Side-chain recognition between a minibinder and a DUF2971 protein

The target was a DUF2971 domain-containing protein from Flavobacteriaceae, and the sequence used may be one domain of it. Its site combined loops, strands and helices, with exposed aromatic and charged side chains. The binder was a helical minibinder of 77 residues.

Target sequence: MNYYSLKLRLWDTSILDEHSDGPKVYPQANGDRISNNNGYLSKGGNFGKIFFENVVDNAPVFDYFHLYSLSYQKEYDWILLDAYSYIGQNVPSCRGFLISERLKNMLEQFEISKPFRFYKSKLMFHGKKLPYYIFHLAQNEWNNLIFESSKYFELNENGNLTQLSVSVRNRKEFKFLFKESKNKQLIWKLKLKQHSDIFYFPFIDKGGYVISEKLKNRINELGFKGFQITKLDKVEFL

Starting binder: MHIAELYEKRYDEILDEMMKIDDPEEMKKFLKEVIEEMKSNGLPDIQIRFLLKELLNHAVDSDLLMEFIEFVEENMK

Here is the predicted structure of the unmutated complex.
Amino acid sequence: MNYYSLKLRLWDTSILDEHSDGPKVYPQANGDRISNNNGYLSKGGNFGKIFFENVVDNAPVFDYFHLYSLSYQKEYDWILLDAYSYIGQNVPSCRGFLISERLKNMLEQFEISKPFRFYKSKLMFHGKKLPYYIFHLAQNEWNNLIFESSKYFELNENGNLTQLSVSVRNRKEFKFLFKESKNKQLIWKLKLKQHSDIFYFPFIDKGGYVISEKLKNRINELGFKGFQITKLDKVEFL
Amino acid sequence: MHIAELYEKRYDEILDEMMKIDDPEEMKKFLKEVIEEMKSNGLPDIQIRFLLKELLNHAVDSDLLMEFIEFVEENMK
Repeated sequence: MNYYSLKLRLWDTSILDEHSDGPKVYPQANGDRISNNNGYLSKGGNFGKIFFENVVDNAPVFDYFHLYSLSYQKEYDWILLDAYSYIGQNVPSCRGFLISERLKNMLEQFEISKPFRFYKSKLMFHGKKLPYYIFHLAQNEWNNLIFESSKYFELNENGNLTQLSVSVRNRKEFKFLFKESKNKQLIWKLKLKQHSDIFYFPFIDKGGYVISEKLKNRINELGFKGFQITKLDKVEFL
Repeated sequence: MHIAELYEKRYDEILDEMMKIDDPEEMKKFLKEVIEEMKSNGLPDIQIRFLLKELLNHAVDSDLLMEFIEFVEENMK
């Protein structure tokens, strides 16, 4: 199964696309106006713990995010994205992103690595509160990796792969190899216990979110906006 | 424009450095240095918060994530 890297946009188009005649994009959602509902985000509270394979049921509605341009006049015709990076003092600081309802409905047709949740939210856009969701992908990447069945190769100057004689048996030894190999051209062939259409694996190939070819094709077919999808060059998931 | 080009490359460099840091106090020191760097290069505070949140979500695989994000918020004042 082929996998791809999925990343969110980091920059608005006025910074990157100054000479573009196309629609402008503000790729971040600001949640600083969302209240701390019932102390849900108190120190040591529920969202501080959800990163560790824990998800929250009965979360409050996170009302609301807005697309705030700090530096720009209103002469731009800003467009709406299906996926945003987000911030806010009273929103979950977790692996995930803010998504449109149509993107949520599409993702629910695919295999999402567990555990995950969609927390109800609202996005203020042109005076209307639109239904958006915080997609929380709470999986533990280390629990899905079969270390003993994974293989590691050095790519030489001629483009040939030589398998390394290394013993990687756990997370500590994996991170050691990762640190020791930063200046080498390694190809990481990682055996998974379970395959899914979307999961998180941050350490190789500037990763983060990893998606199946099937999900990549569906995103492109339906024209969802807010993603950068690239091929994985240094990692293969078996 | 120019700042975006700078931070496209710099983002990856910062991430690489963050992923080498195991000690929480070393991480906090590094975060302060990055905040000062980003401010000196003219990034607005809200953009710094977005970038560091994304960087921390990539780099931190422990329950310290919330502590580091709170640290960034405190140091943006």

All structures were modelled, and effects on binding were predicted by scoring those interfaces rather than measured. Each design was made from, and compared with, the best one so far, called the parent.

The first design put tyrosine in place of Phe50 and isoleucine in place of Leu51, both in helix 3. Phe50 had packed on the target's Gln28, Ser85 and Ile87, and Leu51 on its Trp11. It was predicted to bind worse. Ile51 kept its contact, while Tyr50 hydrogen-bonded to the target's Arg9 backbone but left Ile87. The new bond may not have repaid the altered packing.

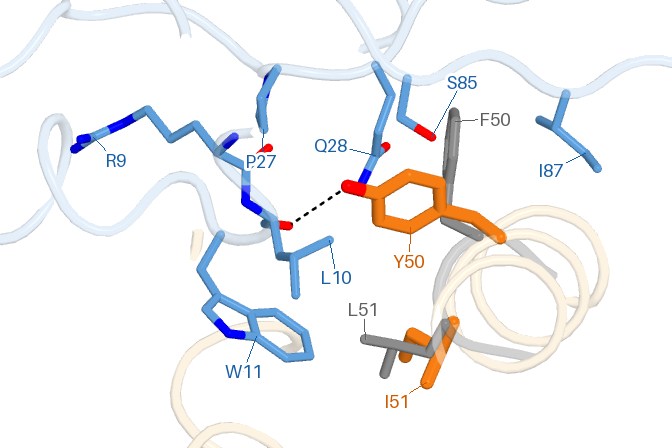
Tyrosine for Phe50 and isoleucine for Leu51, with old side chains gray, new ones orange and target residues, including Arg9, Trp11 and Ile87, blue. Each close-up shows one of several predicted models, with close polar atoms joined by dashes; only those that persist from model to model count as bonds in the text.

Asparagine in place of Gln47 came with glutamine in place of His58, also in helix 3. Gln47 had rested on the target's Trp11, and His58 had packed on Gly207 and bonded to its backbone. This design outperformed the parent in silico and replaced it. The binder shifted, leaving Asn47 with little contact, while Gln58 bonded through its backbone to the target's Tyr200 and Phe203 and through its side chain to the Lys206 backbone. A flexible amide probably suited these polar groups, although either substitution could have contributed.

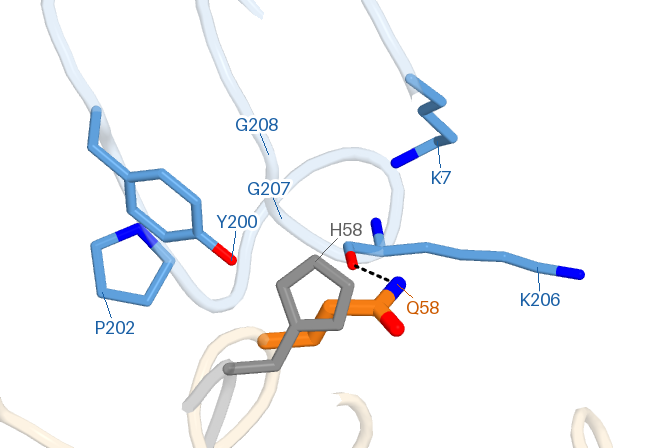
Glutamine for His58, near the target's Tyr200, Lys206 and Gly207.

Glutamate in place of Asn57, which bonded to the target's Arg95 and Tyr200, was paired with phenylalanine in place of the hydrogen-bonding Gln58. Predicted binding was far worse. Both residues retained only their backbone bonds to Tyr200, and Phe58 lay against the target's Lys206, Gly207 and Gly208. Packing apparently could not replace the hydrogen-bond network.

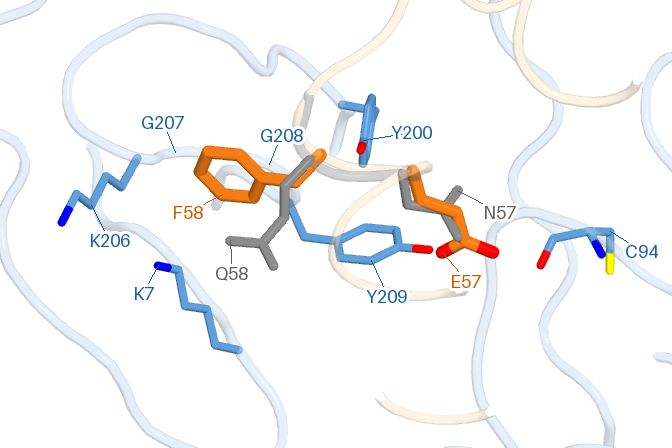
Glutamate for Asn57 and phenylalanine for Gln58, near the target's Tyr200, Lys206 and Gly207.

Ile46 in helix 3 packed on the target's Ile87, and the backbone of Val60, in the following loop, bonded to its Arg95. With valine in place of Ile46 and proline in place of Val60, the design underperformed greatly in silico. Val46 still reached Ile87, but the Arg95 bond vanished and the binder moved. Proline, which restricts the backbone and lacks an amide hydrogen, was the likelier cause.

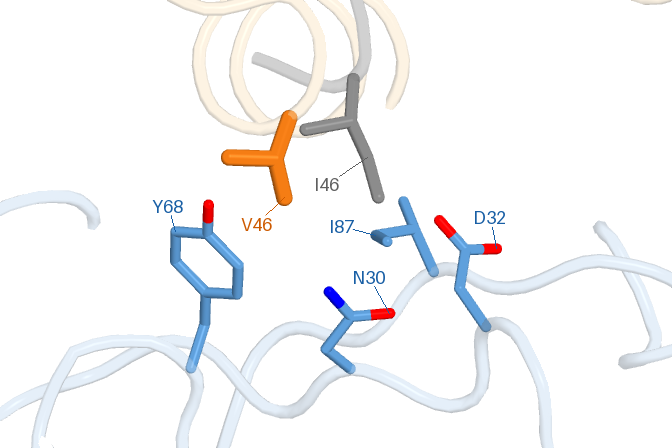
Valine for Ile46, near the target's Tyr68 and Ile87.

In helix 4, histidine was placed at Leu65, which had packed on the target's Phe52 and Arg95, and methionine at Glu70, which had paired with its Lys43. The design was predicted to bind about as well as the parent. His65 kept only Phe52 and Met70 found no steady partner, suggesting that the lost contacts mattered little.

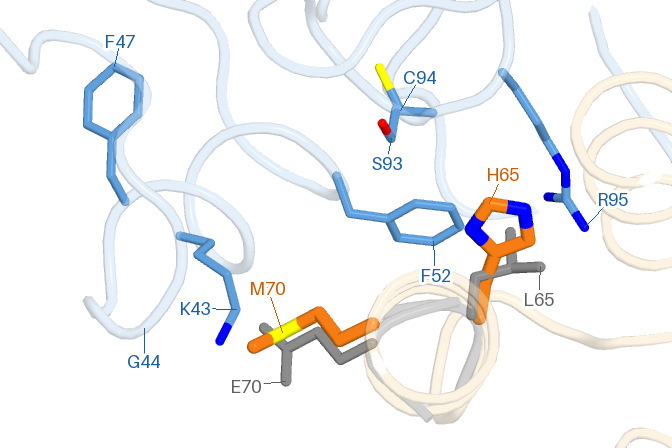
Histidine for Leu65 and methionine for Glu70, near the target's Lys43, Phe52 and Arg95.

Another design had proline in place of both Ala4 and Asp61. Ala4, in helix 1, had only grazed the target, whereas the loop residue Asp61 bonded to the target's Trp142 and formed a salt bridge with Lys175, despite the nearby Glu141. It was predicted to bind far worse. Neither proline made a firm contact. Losing the carboxylate's partners was the plainest explanation, though backbone strain could have added to it.

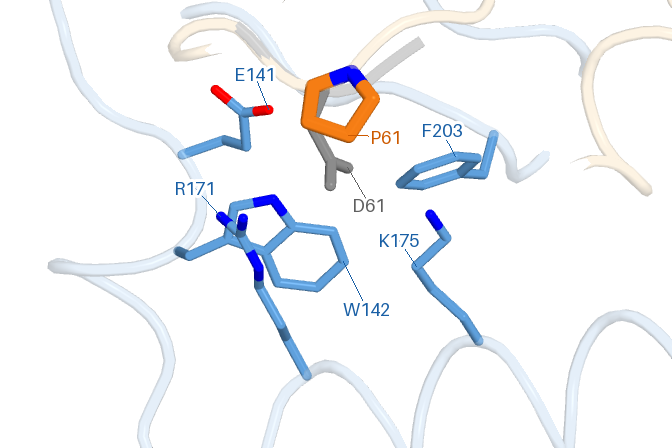
Proline for Asp61, near the target's Glu141, Trp142 and Lys175.

Threonine in place of Arg49 accompanied glutamine in place of Phe50. In this parent, Arg49 brushed the target's Ile87 and Gly88, and Phe50 packed on its Leu10, Gln28 and Ser85. The pair fell far below the parent in silico. Thr49 made no steady contact, and Gln50 turned to the target's Ile87 and Tyr86 backbone as the binder shifted. This patch probably needed more nonpolar bulk than an amide offered.

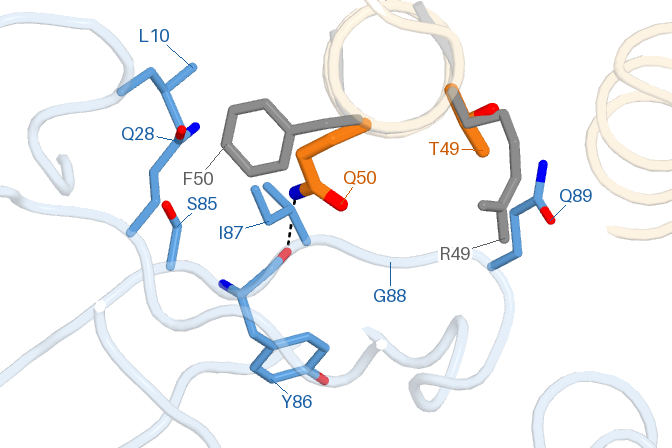
Threonine for Arg49 and glutamine for Phe50, near the target's Leu10, Tyr86 and Ile87.

Next came tyrosine in place of Glu54, which lay against the target's Leu10 from helix 3, and leucine in place of Ile69, which skimmed its Ser93 from helix 4. Binding was predicted to be much worse. Tyr54 packed on the target's Ser85 instead, and Leu69 remained peripheral. The ring may have been too bulky, but the contacts did not explain so large a loss.

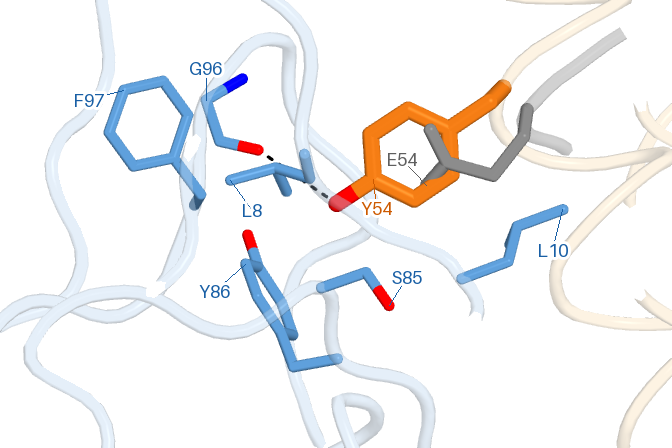
Tyrosine for Glu54, near the target's Leu10 and Ser85.

Tyrosine was then tried in place of both His2, lightly touching the target's Leu70 and Ser71, and Gln58, bonded to its Tyr200, Phe203 and Lys206. The design underperformed in silico. Tyr2 had no steady contact, and Tyr58 traded its hydrogen bonds for packing on the target's Lys7 and Gly208. As with phenylalanine, a large ring seemed ill suited to position 58.

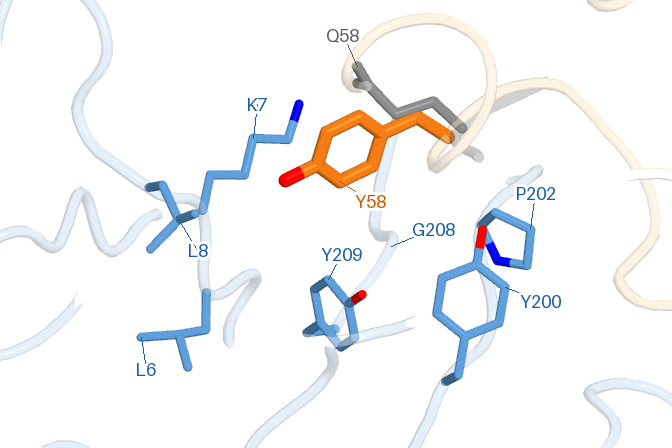
Tyrosine for Gln58, near the target's Lys7, Tyr200 and Gly208.

Glutamine returned in place of Asn47, which scarcely met the target's Gln28 and Leu70, alongside lysine in place of Leu65, which rested on its Phe52 and Arg95. This combination was predicted to bind far worse. Gln47 engaged the target's Trp11, Tyr26 and Gln28, but the binder shifted and Gln58 lost its bond to Phe203. Lys65 also brought positive charge near Arg95, so the cause remained ambiguous.

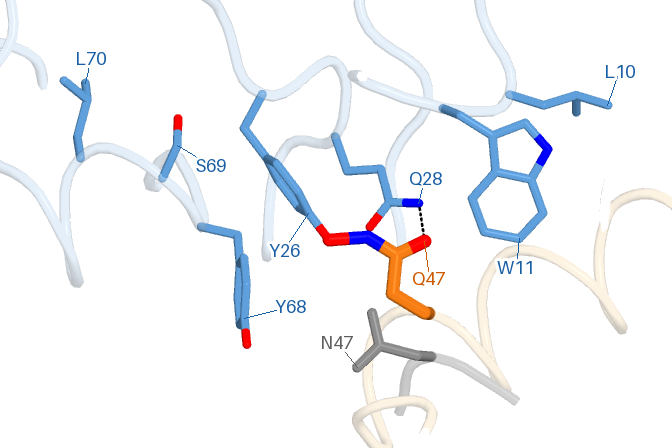
Glutamine for Asn47, near the target's Trp11, Tyr26 and Gln28.

In helix 1, Tyr11 packed on the target's Leu10 and Trp11, and Leu15 on its Lys206. Glutamate in place of Tyr11, with phenylalanine in place of Leu15, underperformed in silico. Glu11 bonded to the target's Trp11 and Lys206, and Phe15 reached its Phe178 and Phe203. However, the binder moved and lost backbone bonds from Asn57 and Gln58, which probably outweighed those gains.

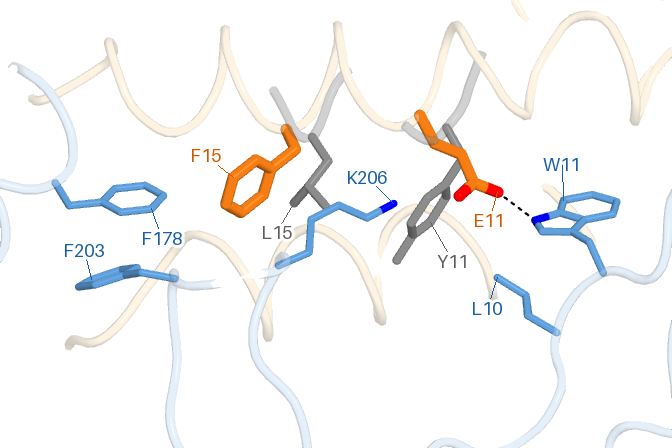
Glutamate for Tyr11 and phenylalanine for Leu15, near the target's Trp11, Phe178 and Lys206.

Tyrosine in place of Lys20, in helix 1, was combined with glutamate in place of Leu64, in helix 4. Lys20 had barely reached the target's Lys179, and Leu64 had no steady partner. The design was predicted to bind better and became the parent. Tyr20 packed on the target's Phe178, Lys179 and Lys182, while Glu64 formed a salt bridge with Lys175. Both plausibly suited this positive surface, since a ring can lie along lysine's hydrocarbon stem and a carboxylate can pair with its tip.

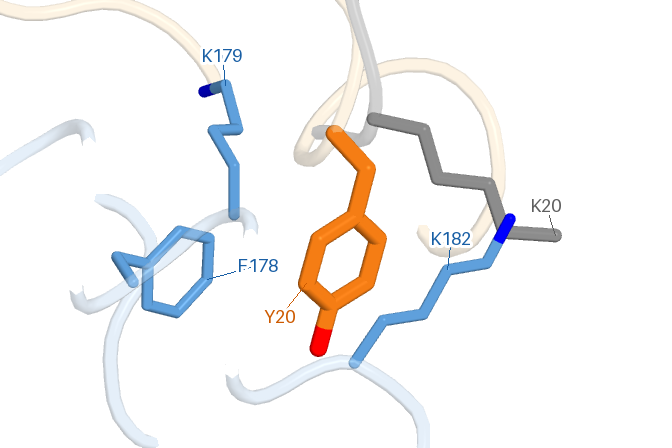
Tyrosine for Lys20, near the target's Phe178, Lys179 and Lys182.

Arg49 now paired with the target's Asp32 and packed on its Ile87, while Ala59, ending helix 3, grazed its Phe203. Alanine in place of Arg49 and leucine in place of Ala59 gave far worse predicted binding. Ala49 lost both contacts and Leu59 gained none. Together with the threonine design, this suggested a need for arginine's reach and charge, although neither design isolated it.

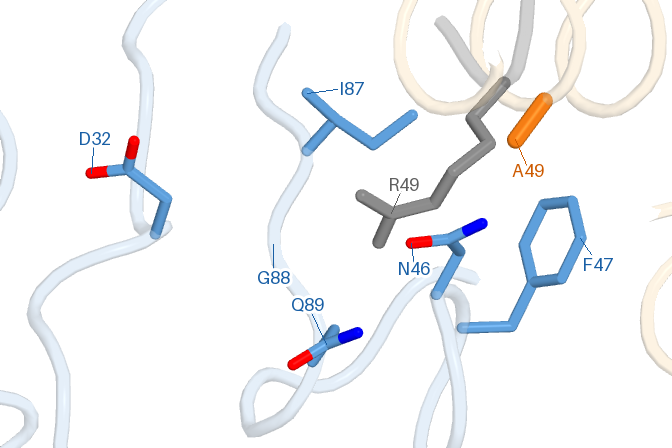
Alanine for Arg49, near the target's Asp32 and Ile87.

Aspartate in place of Ala4, which touched the target's Ser71, came with arginine in place of Leu65, which packed on its Cys94 and Arg95. The design roughly matched the parent in silico. Asp4 bonded to Ser71 and met the target's Trp11, while Arg65 lay against Arg95 despite their like charges. That tolerance hinted that Gln47, more than Lys65, had caused the earlier loss.

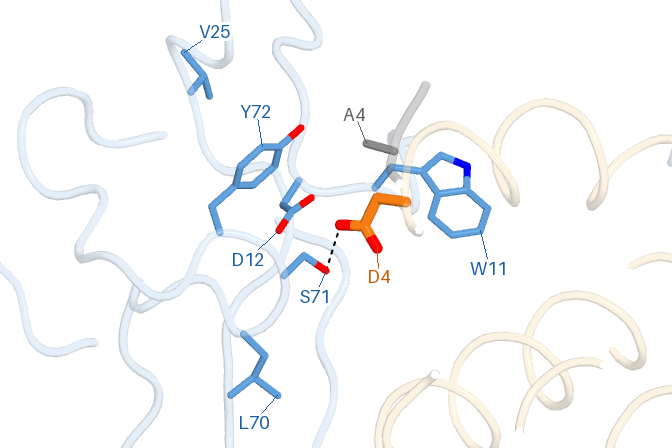
Aspartate for Ala4, near the target's Trp11 and Ser71.

Serine was put in place of Glu5 in helix 1, and leucine in place of Met66 in helix 4. They had touched the target's Thr13 and Cys94, respectively. Predicted binding scarcely changed. Ser5 had no steady contact and Leu66 moved onto the target's Phe51 and Phe52, apparently an even exchange at the margins.

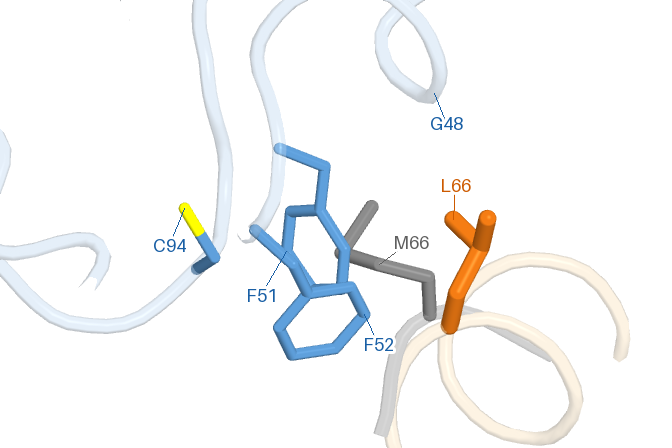
Leucine for Met66, near the target's Phe51, Phe52 and Cys94.

Glutamate in place of Ala4, beside the target's Ser71, was joined by proline in place of Glu64, the partner of its Lys175. This design performed about as well as the parent in silico. Glu4 bonded to Ser71 and packed on the target's Trp11, and Pro64 made no steady contact. Either Glu4 compensated for the lost salt bridge, or Tyr20 had supplied most of the earlier gain.

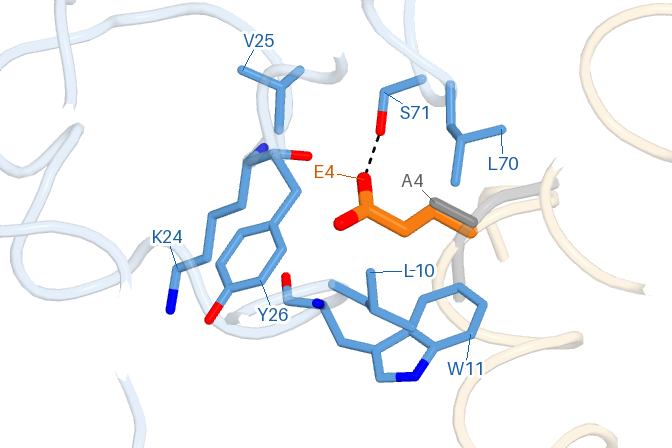
Glutamate for Ala4, near the target's Trp11 and Ser71.

Leucine was also tried in place of both Glu5, against the target's Thr13, and Glu70, just touching its Phe52. The design was predicted to bind much like the parent. Leu5 packed on the target's Leu16, and Leu70 on its Phe51 and Phe52. Extra hydrophobic contact at these edges seemed to add little.

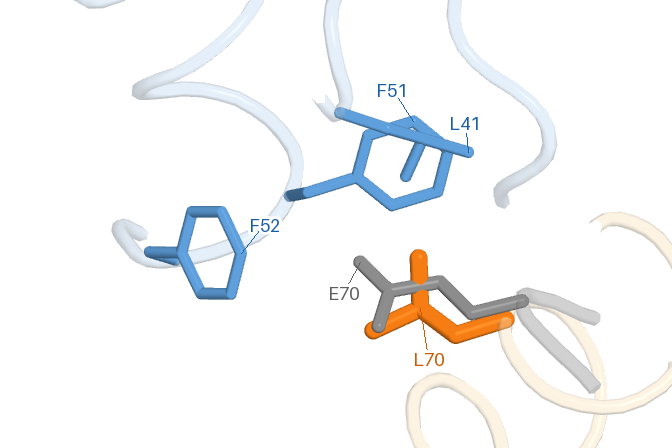
Leucine for Glu70, near the target's Phe51 and Phe52.

The best design overall carried Tyr20, Asn47, Gln58 and Glu64. It was predicted to bind far better than the starting binder, and its modelled interface was confident.

Final binder: MHIAELYEKRYDEILDEMMYIDDPEEMKKFLKEVIEEMKSNGLPDINIRFLLKELLNQAVDSDELMEFIEFVEENMK

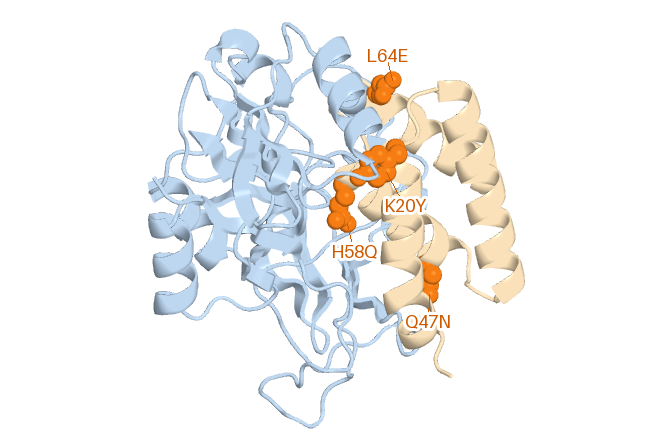
The final complex, with the target pale blue, the binder pale orange and side chains that differ from the start as orange spheres.

The predictions favored a binder anchored by helix 3 and the loop after it, although paired substitutions left individual contributions uncertain. They favored hydrophobic Ile46 and Phe50 around the target's Ile87, a long cation at 49 for its Asp32, a short amide at 47 and glutamate at 54. The amides Asn57 and Gln58, with the Val60 backbone, supplied hydrogen bonds to the target's Arg95 and its stretch from Tyr200 to Lys206. Asp61 complemented the target's Trp142 and Lys175. In helix 1, an aromatic residue at 11 covered the target's Leu10 and Trp11, and another at 20 covered its Phe178 and neighboring lysines.

The predictions disfavored large rings at binder positions 54 and 58, short side chains at 49, added polarity at 50, proline at 60 or 61, and new contacts gained at the expense of the central hydrogen bonds. Positions 4, 5, 64, 65, 66 and 70 each accepted some substitutions with little predicted effect.